Designing a Minibinder for VapC

The target is the tRNA(fMet)-specific endonuclease VapC from Sphingomonadaceae. The site is a largely helical surface that mixes hydrophobic and charged side chains, bordered by loops.

Target sequence: MADPVYLLDSNICIYVLEGGGSSLRDQIERCTPGEIVISSISYAEVMRGIPALEADKIEKAERFFDFFGVQEFSRAAALCYRDIPFKRGSFDRLIAAHALSLGLVVVTNNEDDFADVPGLKVENWTN

Starting binder, 64 residues: NELKKELKILYKKAVKLIFSGNVGVTLDQLATVLKAYRFVAPAEEKEERRRRRRRRGHRRRRRQ

The two are predicted to dock like this:
């Protein structure tokens, strides 16, 4: 049992649900149970993208999210958002704020999405 | 310790099931066992991890 270290971004969640690559799977397997968590912002983004009639895909996603654990977006996370450079139309800003509020490392497939966020640790597990 | 090694094996199996989309009864059983360990983990391990995080200091992360 471990304290959280990593917060998966939305694209990583989608990648896993689509079968992912061996690099991503191997990195996740190297972690200790409990180290990986997911933001409720990513949960919202991913679930919005699954058509309501695709019951099997919905079940897969719910089990994925339940397994790692969805972290609620707190007032503390909302306050961290204040310090992040503005970028219209991006949920990545809220995910970054959430990671900062919890002291977590964002796991992504594109570091450039987060490169402008001061103090944020970012890792790419898909290369 | 042997318990941690066994839990890691179960975790890896669960991750493989998730990646392959096999989210049925086997995954449920693995998740239940892994969650049960979370509730019974020794308090000493949690306190030691919290102490180590405190010693590393939050302010060093801001500079990176």
């Amino acid at each position: 049992m471990a304290d959280p270290v990593y917060l998966l971004d939305s694209n990583i969640c989608i990648y896993v649900l689509e079968g992912g690559g061996s690099s991503l799977r191997d990195q996740i397997e190297r972690c200790t149970p409990g180290e990986i968590v997911i933001s409720s912002i990513s949960y919202a983004e991913v679930m919005r993208g699954i058509p309501a009639l695709e019951a099997d895909k919905i079940e897969k996603a719910e089990r994925f999210f339940d397994f790692f654990g969805v972290q609620e977006f707190s007032r503390a996370a909302a306050l961290c958002y204040r310090d992040i450079p503005f970028k219209r139309g991006s949920f990545d800003r809220l995910i970054a704020a959430h990671a900062l509020s919890l002291g977590l490392v964002v796991v992504t497939n594109n570091e450039d999405d987060f490169a402008d966020v001061p103090g944020l640790k970012v890792e790419n597990w898909t290369n | 310790n042997e318990l941690k090694k066994e839990l890691k094996i179960l975790y890896k199996k669960a991750v493989k099931l998730i990646f392959s989309g096999n989210v049925g009864v086997t995954l449920d059983q693995l998740a239940t066992v892994l969650k049960a360990y979370r509730f019974v983990a020794p308090a000493e391990e949690k306190e030691e991890r919290r102490r180590r995080r405190r010693r590393r200091g939050h302010r060093r992360r801001r500079r990176q």

The binder meets the site with two helices and their connecting loop. Its first helix lies against target I28, E29, F64 and F67, the loop reaches target K60 and R63, and the second helix also crosses F67. However reasonable they look, all structures and binding effects here are computed, not measured. Each mutant is compared with the parent, the best design up to that point.

What happens if the first helix takes K8R and I18M while the second takes K35N? The combination is expected to reduce affinity sharply. In the parent, K8 hydrogen-bonds to the backbone of target R30 and C31, I18 rests on target F64 and F67, and K35 grazes target D66. The mutant cannot be placed reliably on the target, so no single edit can be blamed, and the parent stays.

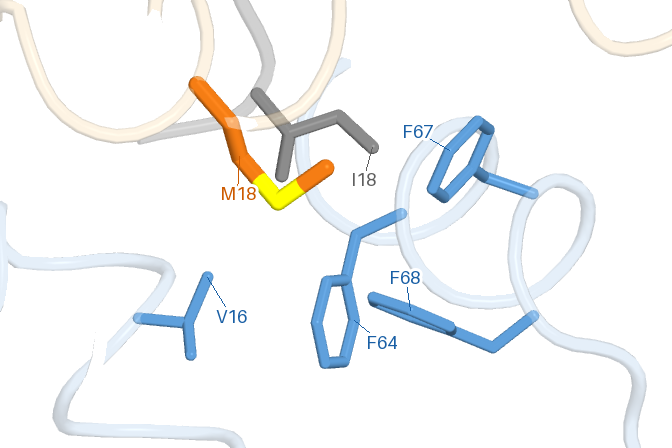
Binder edit I18M beside target V16, F64, F67 and F68, with the old side chain in gray, the new in orange and target residues in blue. Throughout, dashed lines are the polar contacts of just the one model drawn; the text follows the consensus of the predictions, so the two can differ.

How does the second helix respond to A31I, L34Y and R38M? They are predicted to diminish binding and are dropped. I31 adds target R63 to its F67 contact, while Y34 and M38 keep their old partners and reach target P33. Elsewhere, contacts come and go, with binder K8 and K12 no longer packing against target R30 and E29. This mixed exchange does not clearly explain the decline.

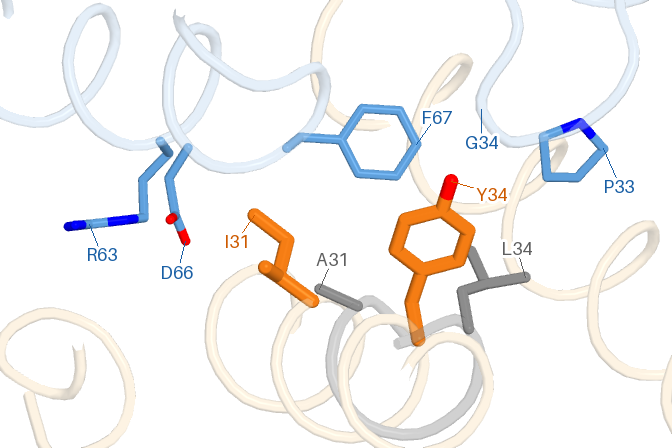
L34Y and A31I with target P33, R63, D66 and F67.

What about K12E, I18Y and F19L, all in the first helix? This set is predicted to be very harmful, leaving the parent in place. No dependable bound structure emerges, so we can only infer from the old contacts. K12 lies against target E29, which a glutamate could repel. Tyrosine may crowd target F64 and F67, and leucine may underfill the pocket that F19 occupies among target V16, G20, L24, R25 and I28.

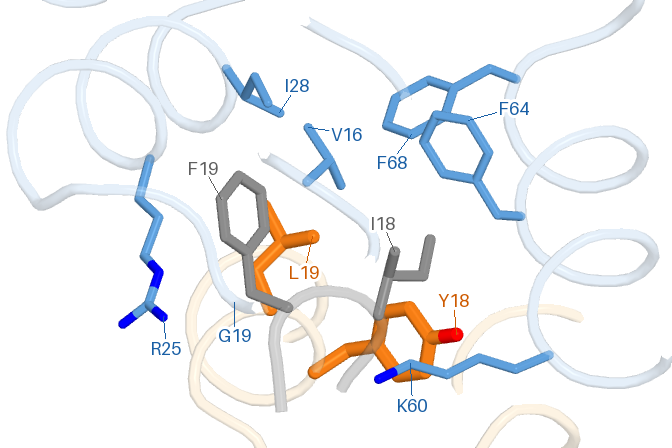
F19L and I18Y with target V16, R25, I28, F64 and F68.

Suppose I18M is paired with V23Y in the connecting loop: which way does it go? The pair is expected to enhance affinity, and this mutant becomes the parent. V23 touched target K60 and R63, whereas Y23 spreads across L17, K60 and F64 and hydrogen-bonds to R63 through its own backbone. M18 keeps target F67 and trades F64 for F68. A broad aromatic ring plausibly covers hydrophobic surface beyond valine's reach, although this mutant cannot divide the credit between the edits.

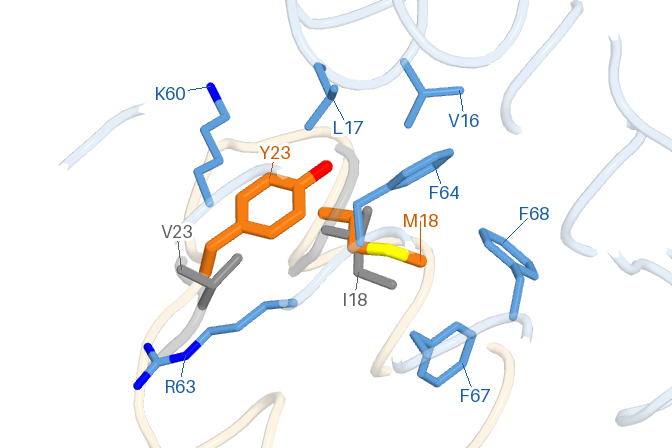
V23Y and I18M with target L17, K60, R63, F64, F67 and F68.

What follows from F19Y, together with V25A and A41M in the second helix? Binding is predicted to diminish, so none is kept. Y19 gains hydrogen bonds to the backbone of target G20 and R25 but gives up phenylalanine's packing against L24 and I28. Binder positions 25 and 41 have little contact before or after. Perhaps the new polar bonds fail to repay the lost hydrophobic contact, though the other edits may contribute.

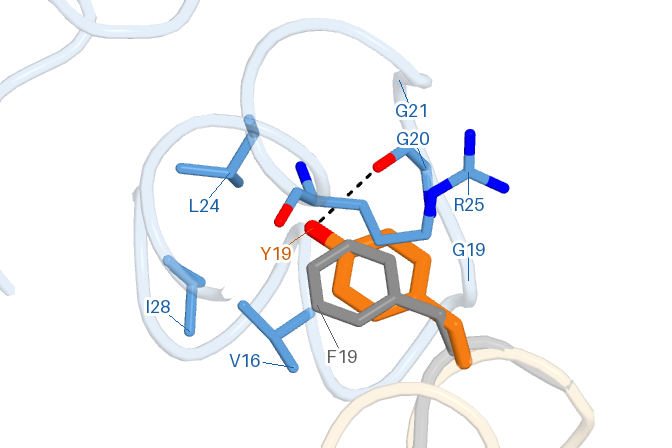
F19Y among target V16, G20, L24, R25 and I28.

And if the second helix receives D28V, A31I and K35N? These edits are predicted to boost binding, and all three pass into the new parent. V28 loses aspartate's salt bridge to target R63 but still leans against that residue. Where A31 only brushed target F67, I31 fits against R63, D66 and F67. N35 preserves lysine's hydrogen bond to the target D66 backbone. Fuller nonpolar packing may outweigh an exposed ion pair, but A31I also appeared in a rejected mutant, so the gain belongs to the set.

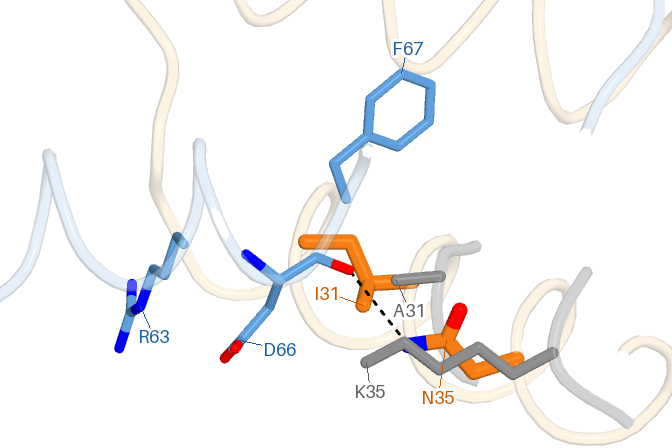
A31I and K35N with target R63, D66 and F67.

What do you expect from K16A in the first helix and R55N in the binder's tail? They are predicted to be harmless, but bring no gain and are not adopted. K16 forms a salt bridge with target E29, which A16 scarcely reaches, and position 55 has no lasting contact either way. The bridge appears dispensable, perhaps because water competes well for both charges.

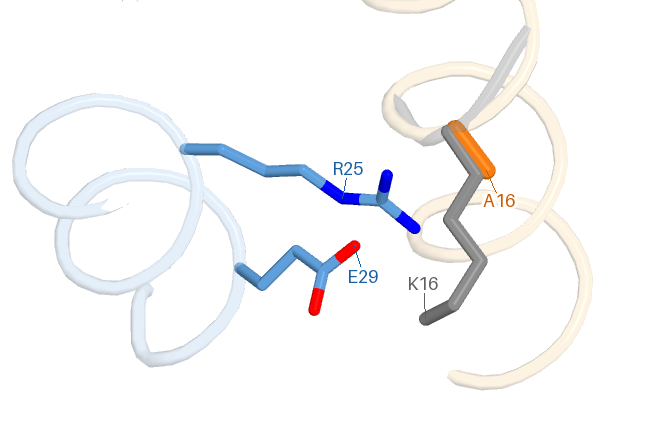
K16A beside target R25 and E29.

How do V15M, Y23Q and N35F fare, spread over both helices and the loop? A large reduction in affinity is expected, and the parent stands. V15 nestles among target I28, E29 and F67, where methionine may be too long. Y23Q removes the ring that covers target L17 and F64, and phenylalanine's side chain cannot make N35's hydrogen bond to target D66. With no trustworthy model of the mutant complex, these remain possibilities.

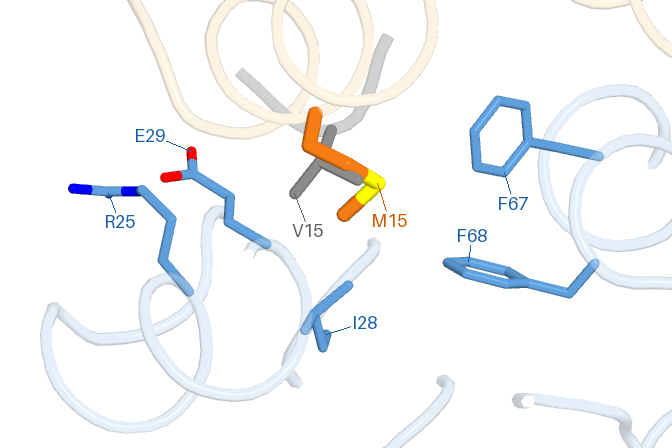
V15M with target I28, E29, F67 and F68.

What if M18I restores the original residue, alongside R61P in the tail? Affinity is expected to hold about level, and the parent keeps M18. That methionine now touches target F64, F67 and F68, while I18 touches only F67. Binder position 61 makes no steady contact in either form. Since reverting costs so little, Y23 probably supplied most of the earlier gain from I18M and V23Y.

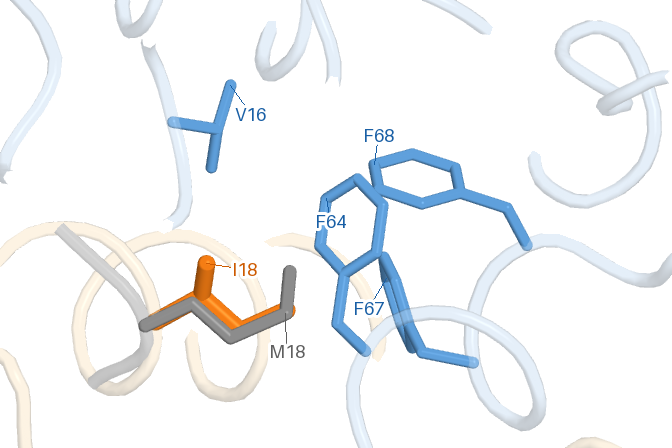
M18I beside target F64, F67 and F68.

Do R49N, late in the binder's second helix, and R63H, in its tail, make a difference? The prediction is that they are harmless, and the parent is unchanged. N49 loses arginine's salt bridge to target D3. The binder's own R63, distinct from target R63, has no stable partner on the target, nor does H63. This peripheral salt bridge seems to contribute little.

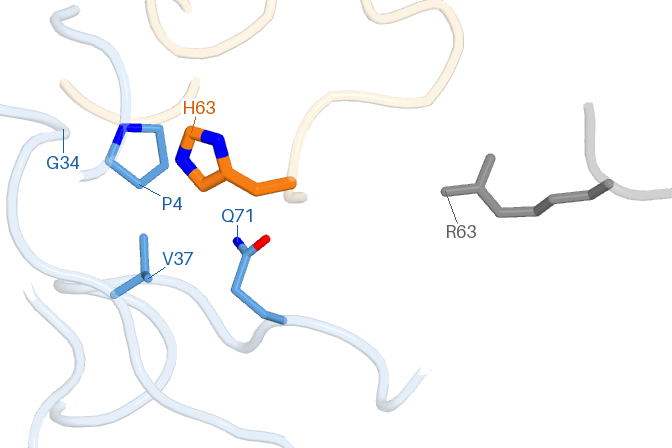
Binder R63H with target P4, G34, V37 and Q71, the old binder superimposed on the new pose.

What happens when the connecting loop takes Y23V and G24W? Predicted binding diminishes greatly, and both edits are discarded. V23 holds none of tyrosine's contacts with target L17, K60, R63 and F64. W24 does settle against target K60 and R63, where glycine hardly touched, but binder K8 loses its hydrogen bonds to the target backbone. Apparently a ring one position along cannot replace Y23, though losing glycine's flexibility could also matter.

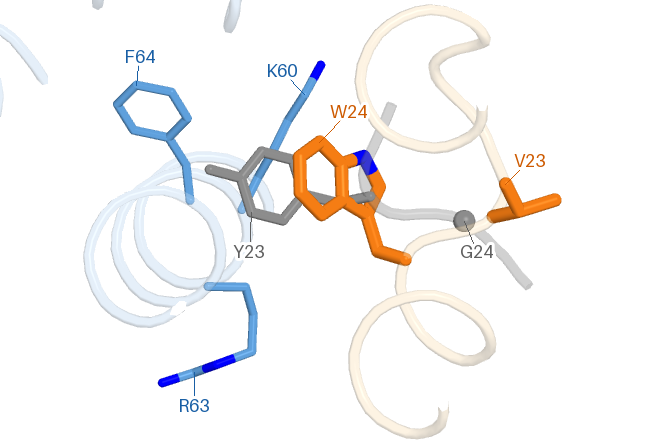
Y23V and G24W with target K60, R63 and F64, the old binder overlaid on the new pose.

Where do G24A in the loop and L34F in the second helix lead? They are predicted to be strongly harmful, so the parent remains. A24, like glycine, only skims target R63, and F34, like leucine, sits on target F67. Binder N35 loses its hydrogen bond to target D66, but the contacts hardly explain so large a drop. The loop may need a backbone shape that favors glycine, or the bulkier F34 may nudge the helix.

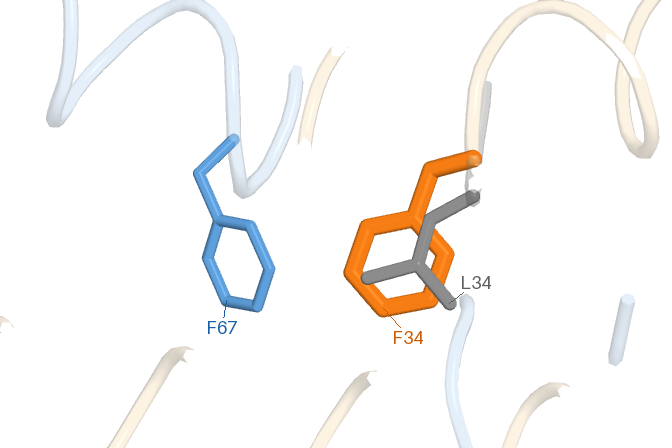
L34F beside target F67.

What of F19L in the first helix with R49L in the second? This mutant is expected to reduce affinity severely and is set aside. L19 retains target V16 and R25 but loses G20, L24 and I28. The salt bridges from binder R49 to target D3 and binder K16 to target E29 also vanish. Each was given up earlier at little cost, so suspicion falls mainly on the underfilled pocket.

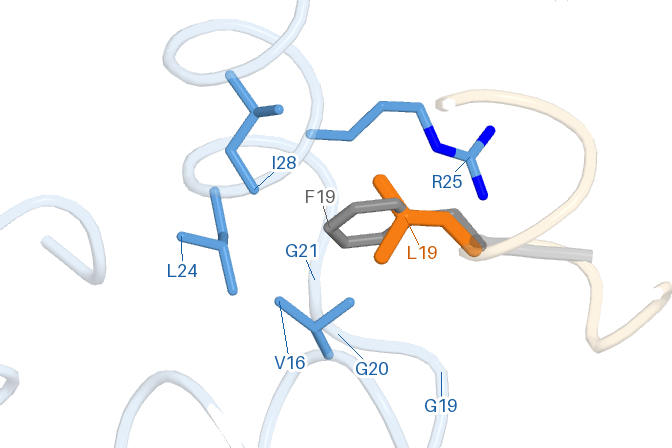
F19L among target V16, G20, L24, R25 and I28.

How does the second helix take I31R and N35H? Binding is predicted to stay much the same, and neither edit is carried forward. R31 gives up isoleucine's packing against target R63 and D66, but stays on F67 and hydrogen-bonds to the D66 backbone. H35 loses asparagine's bond to that same backbone. Arginine may be covering both jobs, with its nonpolar stem and polar tip.

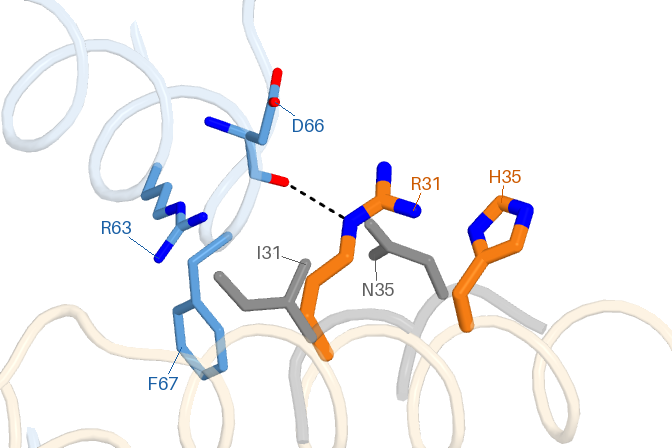
I31R and N35H with target R63, D66 and F67.

What would Y23W in the loop and V28Q in the second helix do? They are expected to leave affinity essentially unchanged, so the parent is retained. W23 keeps tyrosine's contacts and adds target V16, while Q28 lies against target R63 as valine did and adds a hydrogen bond to it. Position 23 seems to accept either large ring, and extra contacts need not mean stronger predicted binding.

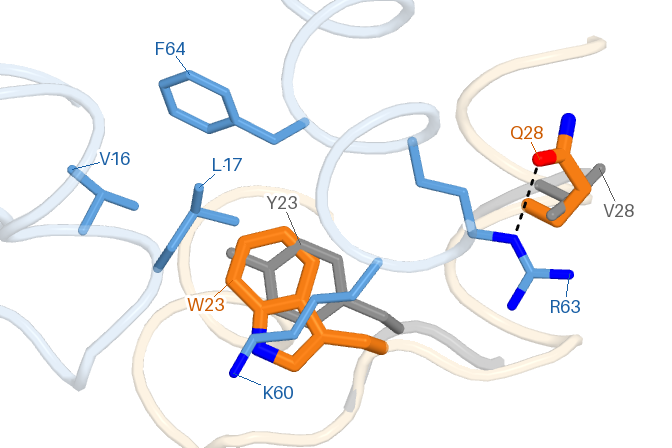
Y23W and V28Q with target V16, L17, K60, R63 and F64.

What comes of K8F, K16R and F19W in the first helix? The trio is predicted to be harmless without being helpful, and is not taken up. F8 exchanges lysine's hydrogen bonds to target R30 and C31 for packing against P33, and R16 maintains the salt bridge to target E29. W19 keeps all of phenylalanine's pocket contacts and adds a hydrogen bond to the target G21 backbone. Unlike leucine and tyrosine, it still reaches target L24 and I28, which may be why it is tolerated.

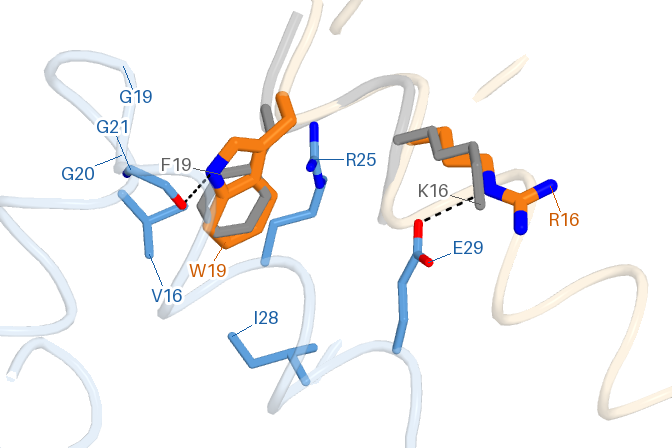
F19W and K16R with target V16, G20, G21, R25, I28 and E29.

The best design overall is therefore the parent carrying I18M, V23Y, D28V, A31I and K35N. Its interface is modelled with confidence, and it is predicted to bind better than the starting design.

Final sequence: NELKKELKILYKKAVKLMFSGNYGVTLVQLITVLNAYRFVAPAEEKEERRRRRRRRGHRRRRRQ

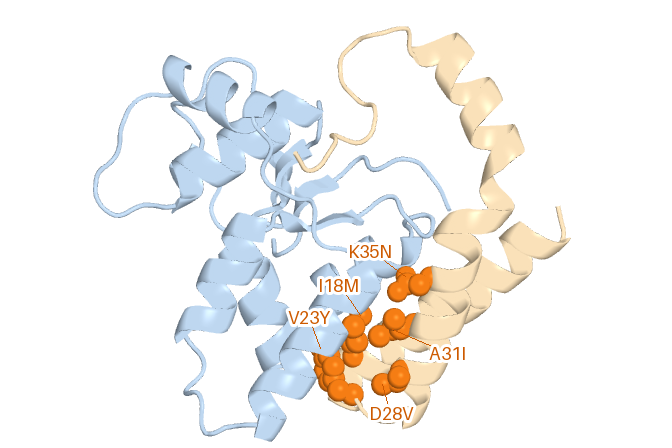
The whole final complex, with the target in pale blue, the binder in pale orange and the side chains that differ from the start as orange spheres.

So what does this target want from a binder? The predictions favor a hydrophobic interface with aromatic anchors at binder positions 19 and 23. Phenylalanine or tryptophan at 19 reaches target L24 and I28, and tyrosine or tryptophan at 23 covers target L17, K60 and F64. Binder Y11, A14, V15, M18, I31 and L34 surround target F67. Position 18 accepts methionine or isoleucine, 28 valine or glutamine, and 31 isoleucine or, alongside H35, arginine. A hydrogen bond to the target D66 backbone, from binder 35 or 31, appears worth keeping, while the individual salt bridges and the tail positions tested seem to matter little.

The predictions argue against leucine or tyrosine at binder position 19 and against removing the ring at 23. They also suggest caution about replacing binder G24 or enlarging V15 and L34. Each of these warnings comes from edits made in combination, so each remains an inference.